Redesigning a minibinder for Halogeometricum cytosine deaminase

The starting design is a helical minibinder of 77 residues that rests its second and third helices against cytosine deaminase from Halogeometricum. All structures and binding effects described here are computed, not measured.

Target sequence: MSDLDSLDHERYVEEAIALAREAGARGDGPYGSLLVVDDAVVMEETNRERTEDDLALHPELTVARRMARELAPEERERAVLYTSTEPCPMCSGGLSISNLGAVVYSVSGARAAEEFGGSEGVPCGEVFERRGRDVDVVGPVLEAEGLAVHREFRDGD

Starting binder: VRFTDEELRLLDALLELQEARRREGSGRGARQNENVYRRLERIREIASNPGEYSPREVEAARYRLAIFIRRFRDELV

Folding the sequences together gives this model.
């Protein structure tokens, strides 16, 4: 079991937000994620949905698939996903299958929908709970900074 | 938009620091050090090729560099 409260959530979320900016600058959706195991970043992913023409290429789902291939089960249980925006239902499903320990996000689905429109979707914690998974969910973290990336790439188009 | 002279100096210092850590590193933290080094090399690629990257790509790289500078500030002096 990871010691979630001992991790510097703001540091890692800031890195996820930087990944989101990278994706947005490339012409993809402004979403980024990283995976921490034992207080070390072991994976980073960005949205590649548009540039690779694949609706499934959300960073959270890519991380979930990599966890299944690259980490032992006990490492997955200690893994913490840091992500710029709360995982959508698709990604939450994949993350629940990976059996990771926690998700920490900057901008919730509800907050994004409130400001930018669209569906808030299903909160990731509800997906985890209904699948009987013990996944801790922490958020929002650095919400203003996370929102700024979304605003930049909506206005810059 | 371009990297400032100070940003380029700090980027070079960060790359030197991370290269030294790679040469000295074993086991513990090696995966994290390699990830940081790879990202700094990407930033250097963007900084070294003005005009080949959009202003937005340059700004994203500068944003990422600022994060690394803050993270490693005590080690850069």

Binder helix 2 follows a target strand, placing R31, Q32 and R39 against the target's A40, V41, V42 and E44. Helix 3 lies along a target helix, with binder A60, Y63 and I67 covering the stretch from target E14 to E22. Binder R64, R70 and R71 form salt bridges with target glutamates, while binder R56 reaches target A25 and F153.

1. On this prediction, A60L would make binding much weaker than in the starting design. The alanine in helix 3 sits against target R21 and E22, and with leucine the binder cannot be placed reliably. The gap between the helices probably suits a methyl group but not a bulkier side chain, and alanine stays.

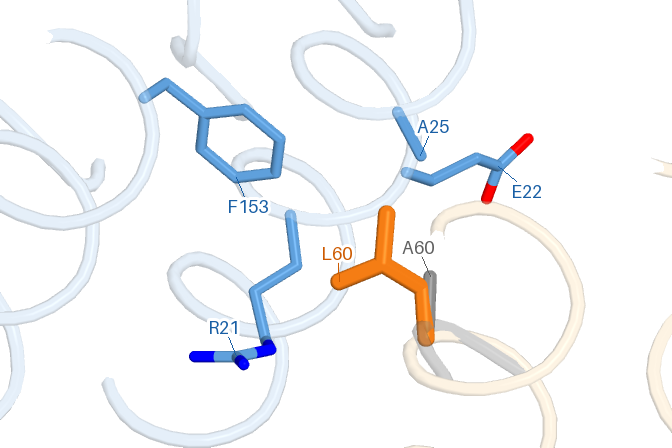
A60L overlaid on the earlier pose, with the old side chain gray, the new one orange and target R21, E22, A25 and F153 blue. Throughout, dashed lines are the polar contacts of just the one model drawn; the discussion ignores those that don't recur across predictions.

2. With R39N, the binder is predicted to perform like the starting design. The arginine in helix 2 lies against target E44 and forms a salt bridge with it, whereas asparagine offers a hydrogen bond. Binder N35 now touches target E44, and binder R31 pairs with target E75, which may offset the lost charge pair. The change is not adopted here.

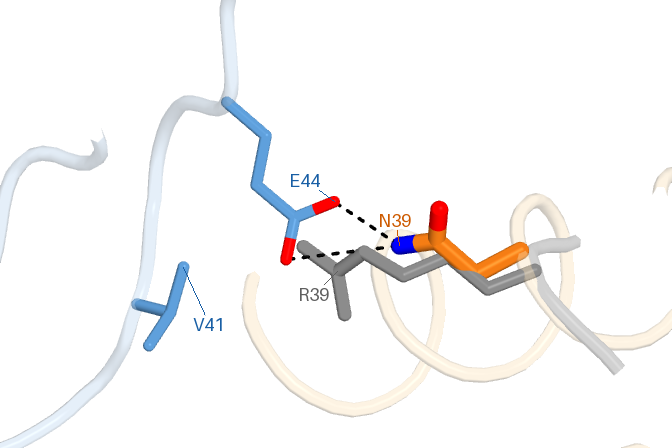
R39N beside target V41 and E44.

3. Together, Q32Y, R56L and R64E hurt predicted binding severely. No dependable pose remains to show what becomes of their contacts. R64E is a plausible cause, since it puts a negative charge where arginine paired with target E22 and E44, but the three effects cannot be separated. None is kept.

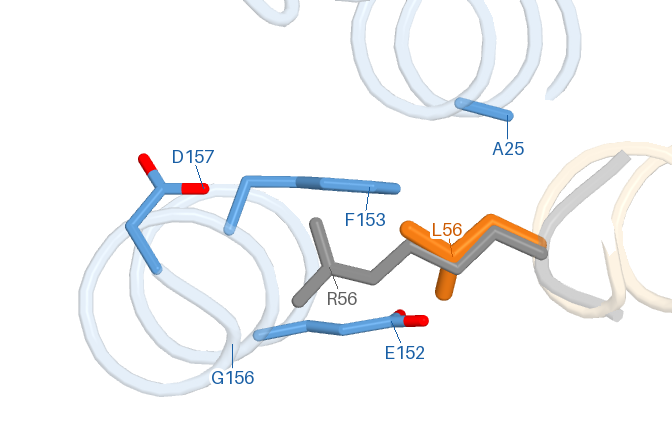
R56L overlaid on the earlier pose, near target A25, E152 and F153.

4. Once R64V is introduced, the binder is expected to bind more loosely. Valine is short and uncharged, so it cannot replace the salt bridges to target E22 and E44, and the binder's placement becomes uncertain. This suggests that R64, which stays, anchors helix 3 to both the target helix and the strand.

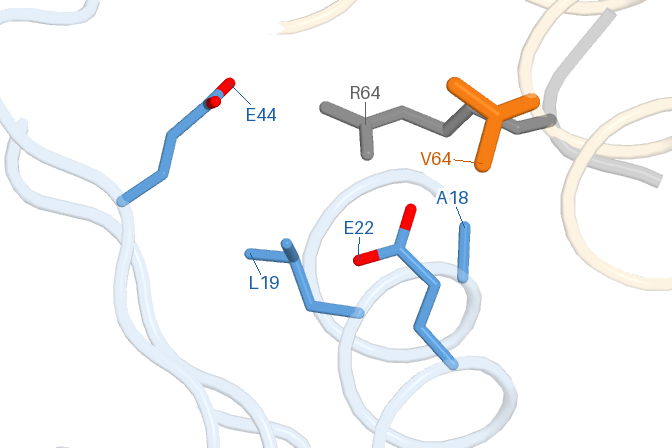
R64V among target A18, L19, E22 and E44.

5. R56M leaves the modelled hold on the target about as it was. Methionine preserves the packing against target A25 and F153 but gives up contact with G156 and a hydrogen bond to the E152 backbone. A long neutral side chain appears to serve as well as a charged one, and the starting design stands.

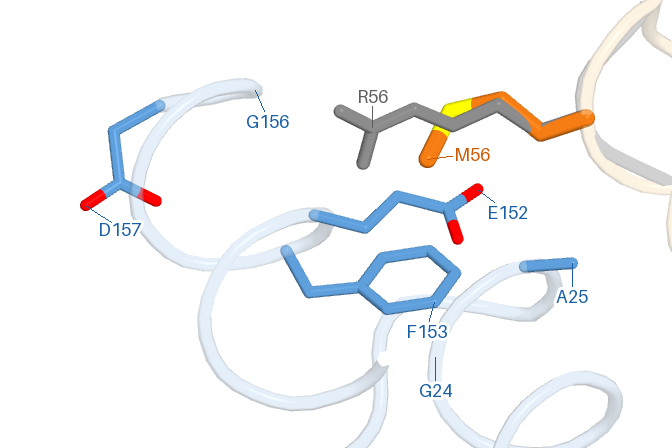
R56M near target A25, E152, F153 and G156.

6. R28A greatly improves predicted affinity. The arginine in helix 2 has no lasting contact with the target, whereas alanine settles against target V37. Removing a long, charged side chain probably lets this part of the helix approach the nonpolar valine. This becomes the best design so far.

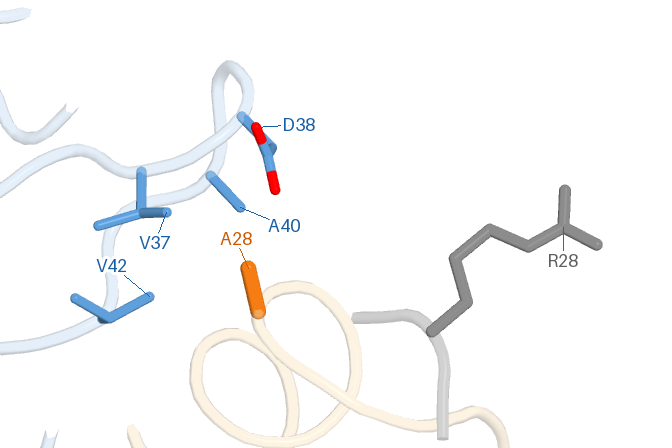
R28A near target V37, D38 and A40, with the old binder overlaid on the new pose.

7. By this calculation, R56D, A60E and Y63L would make binding much weaker than in the best design so far. The original residues cover target A18, R21, E22, A25 and F153, and the variant finds no convincing placement. Glutamate at binder position 60 could both crowd and repel target E22, although its effect is not isolated. All three are dropped.

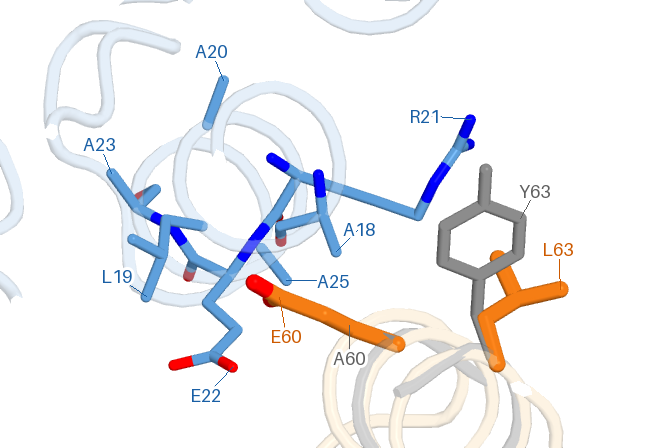
A60E and Y63L overlaid on the earlier pose, along target A18, R21 and E22.

8. With N35L, R39N and Y63I, the binder is predicted to outperform the best design so far. Leucine trades a hydrogen bond to target E44 for packing across V41, M43 and E44 of the strand. Binder N39 hydrogen-bonds to target E44 in place of salt bridges to E22 and E44, and binder I63 touches target R21 but no longer A18. Burying leucine against the strand is a likely benefit, though the gain belongs to the set. All three are carried forward with A28.

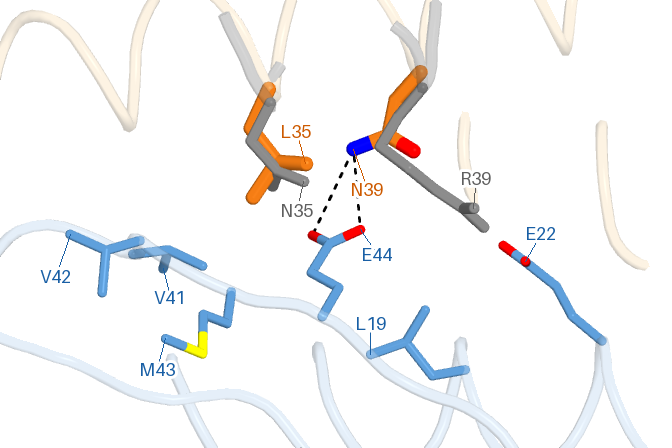
N35L and R39N beside target V41, V42, M43 and E44.

9. The A60Q change sharply hurts computed binding. Where alanine fits against target R21 and E22, glutamine yields no trustworthy pose. A polar side chain thus fares as poorly as leucine, pointing to size as the problem. Alanine is retained.

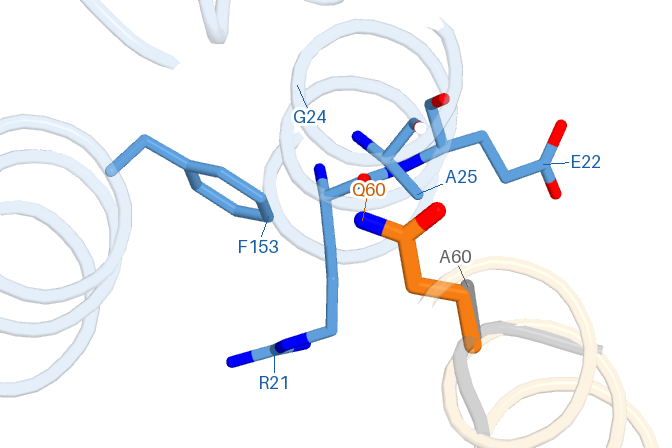
A60Q overlaid on the earlier pose, near target R21, E22 and A25.

10. With A60K in place, the binder is expected to bind far more loosely. Lysine might seem a good partner for target E22, but the binder shifts to another pose, where the lysine meets target D38. A complementary charge apparently cannot make up for lack of room, and the change is discarded.

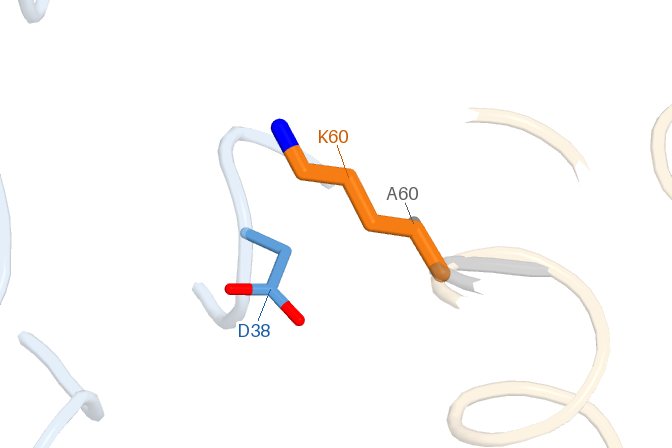
A60K beside target D38, with the old binder overlaid on the new pose.

11. R31Y, L35Q and R56H leave the predicted hold much looser. Tyrosine touches target R66 instead of V42 and E75, and glutamine exchanges leucine's packing for a hydrogen bond to the target E44 backbone. Histidine stays against target A25 and F153. Binder A28 and Q32 also lose their packing against target V37 and A40, so a weakened grip on the strand may explain the result. The set is not kept.

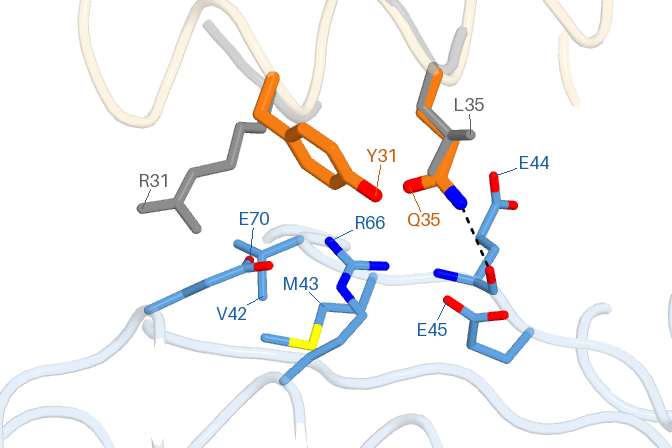
L35Q and R31Y near target V42, E44 and R66, with the old binder overlaid on the new pose.

12. F68Y improves modelled affinity. The phenylalanine in helix 3 makes no consistent target contact, but tyrosine rests against target E44 and hydrogen-bonds to it. The added hydroxyl probably gives the ring a way to engage the carboxylate. Binder R56 also gains a hydrogen bond to the target A25 backbone. Y68 joins the best design so far.

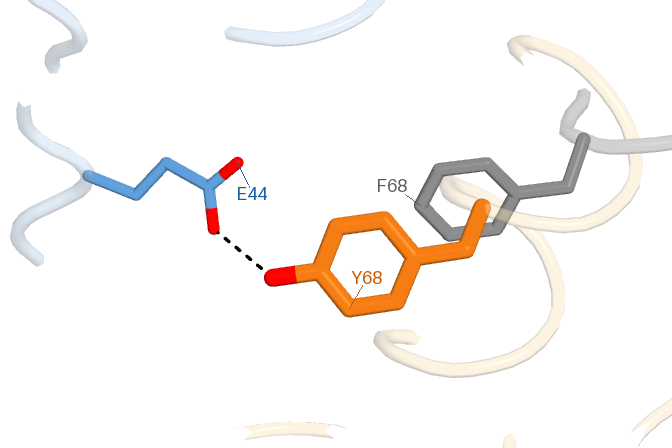
F68Y beside target E44.

13. On this prediction, Q32M would make little difference to binding. Methionine lies against target A40 and V41 as glutamine does, but lacks its hydrogen bond to the V41 backbone. Packing may matter more than that bond here. Glutamine stays.

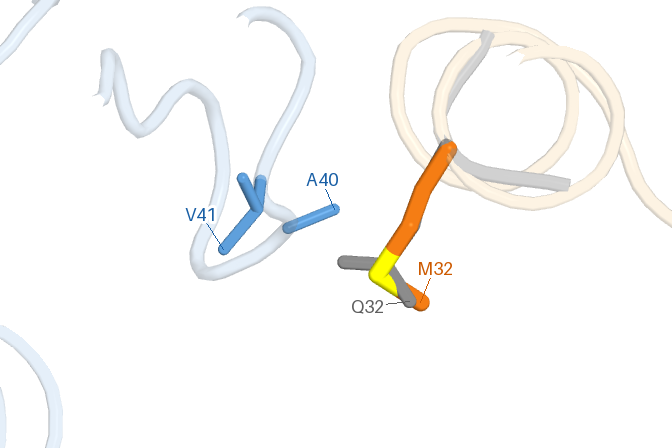
Q32M beside target A40 and V41.

14. With A28I, L35V and I63M, the binder is predicted to fall far short of the best design so far. Isoleucine keeps target V37 and adds V42, but valine loses target V41 and M43, and methionine loses target E22. Valine's shorter reach and poorer fit to a helix may contribute, as may the lost salt bridge from binder R31 to target E75. No single cause is established, and none of the changes is kept.

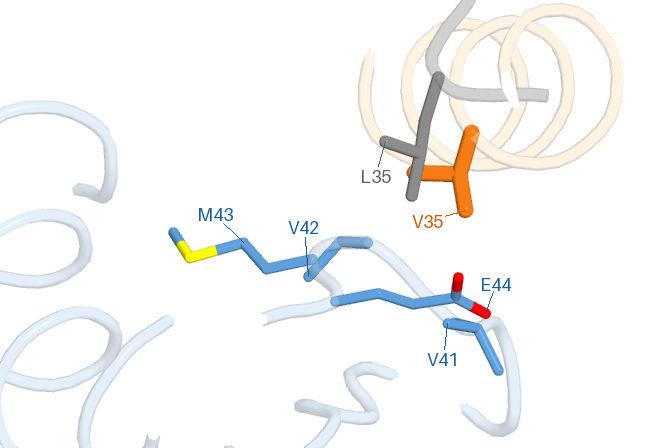
L35V beside target V41, V42, M43 and E44.

15. The Q32L, A60N and Y68L changes greatly hurt predicted binding. The pose is too uncertain to read, but the leucine side chains cannot supply the former hydrogen bonds to target V41 and E44. Asparagine also enlarges binder position 60, where alanine now only grazes target E22, A25 and R26. Any of these could contribute, and all are dropped.

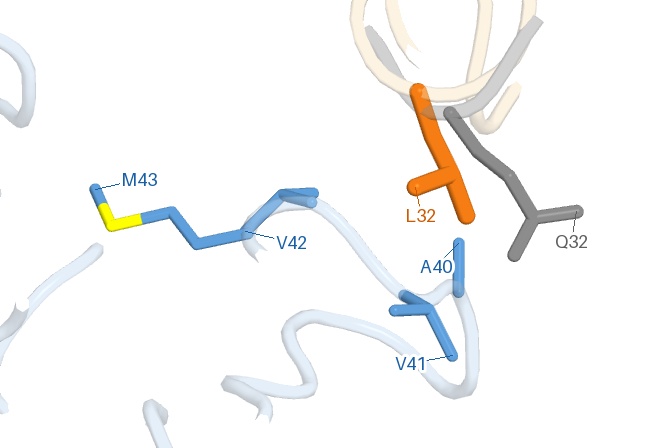
Q32L overlaid on the earlier pose, near target A40, V41 and V42.

16. Once R64L is made, the modelled binder holds the target far more loosely. Arginine lies against target L19 and E22 while pairing with E22 and E44. With leucine the binder moves, and the new side chain only brushes target A40 and V42. As with valine, a nonpolar group seems unable to satisfy this acidic site, so arginine remains.

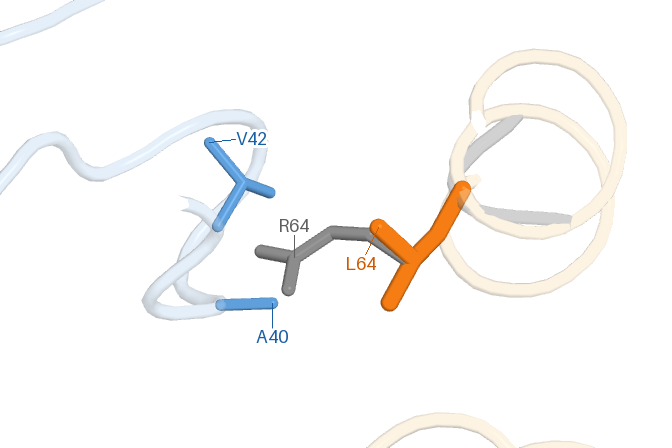
R64L near target A40 and V42, with the old binder overlaid on the new pose.

17. Q32A, N33A and R56A leave the computed hold looser. Binder A32 keeps target A40 but loses V41, and binder A56 touches target A25 without arginine's backbone hydrogen bond or its contact with target R26. Position 33 has no stable target contact in either form. Lost reach at positions 32 and 56 is a reasonable explanation, and the set is not adopted.

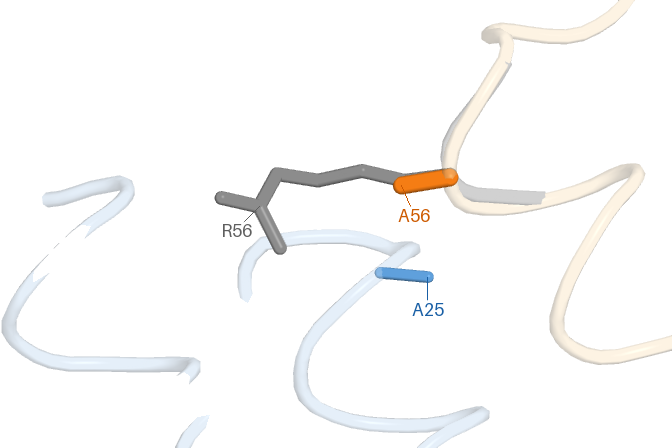
R56A beside target A25, with the old binder overlaid on the new pose.

18. I63A weakens predicted affinity. Isoleucine presses against target R21 and E22, whereas alanine scarcely reaches R21. Binder Q32 and L35 also lose some packing on the target strand, suggesting that bulk at position 63 helps seat both helices. Isoleucine stays.

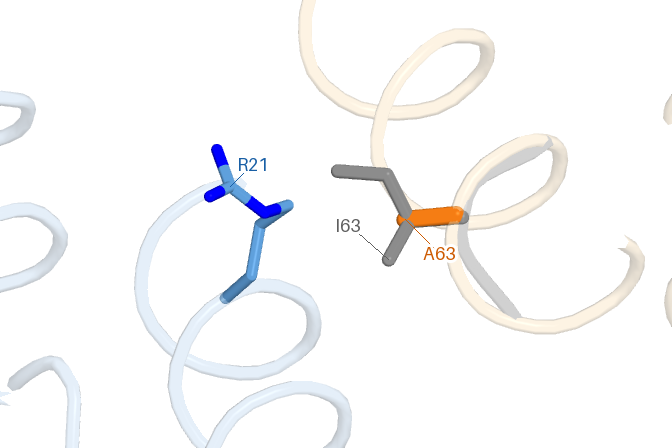
I63A beside target R21, with the old binder overlaid on the new pose.

The best design overall is design 12, which carries R28A, N35L, R39N, Y63I and F68Y and is predicted to bind far better than the start.

Final binder: VRFTDEELRLLDALLELQEARRREGSGAGARQNELVYRNLERIREIASNPGEYSPREVEAARIRLAIYIRRFRDELV

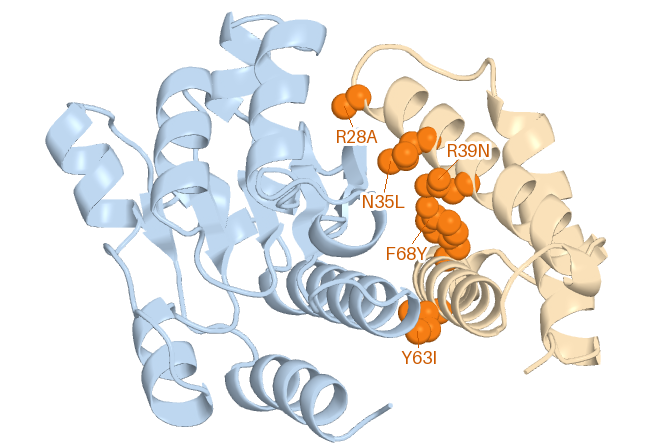
The final complex, with the target pale blue, the binder pale orange and the side chains that differ from the start as orange spheres.

The predictions favor a binder that packs closely against the target strand and supplies partners for the surrounding glutamates. On helix 2, this means a small alanine at position 28 against target V37, a long glutamine or methionine at 32 over target A40 and V41, and probably leucine at 35 across target V41 to E44. On helix 3, it means arginine at 64 between target E22 and E44, tyrosine at 68 to hydrogen-bond with target E44, and a substantial side chain such as isoleucine at 63. Binder R31, R70 and R71 add salt bridges, though none is tested alone. Position 39 tolerates arginine or asparagine, and position 56 arginine or methionine. The changes most clearly disfavored are enlarging the binder's A60, removing the positive charge of R64 and trimming I63 to alanine.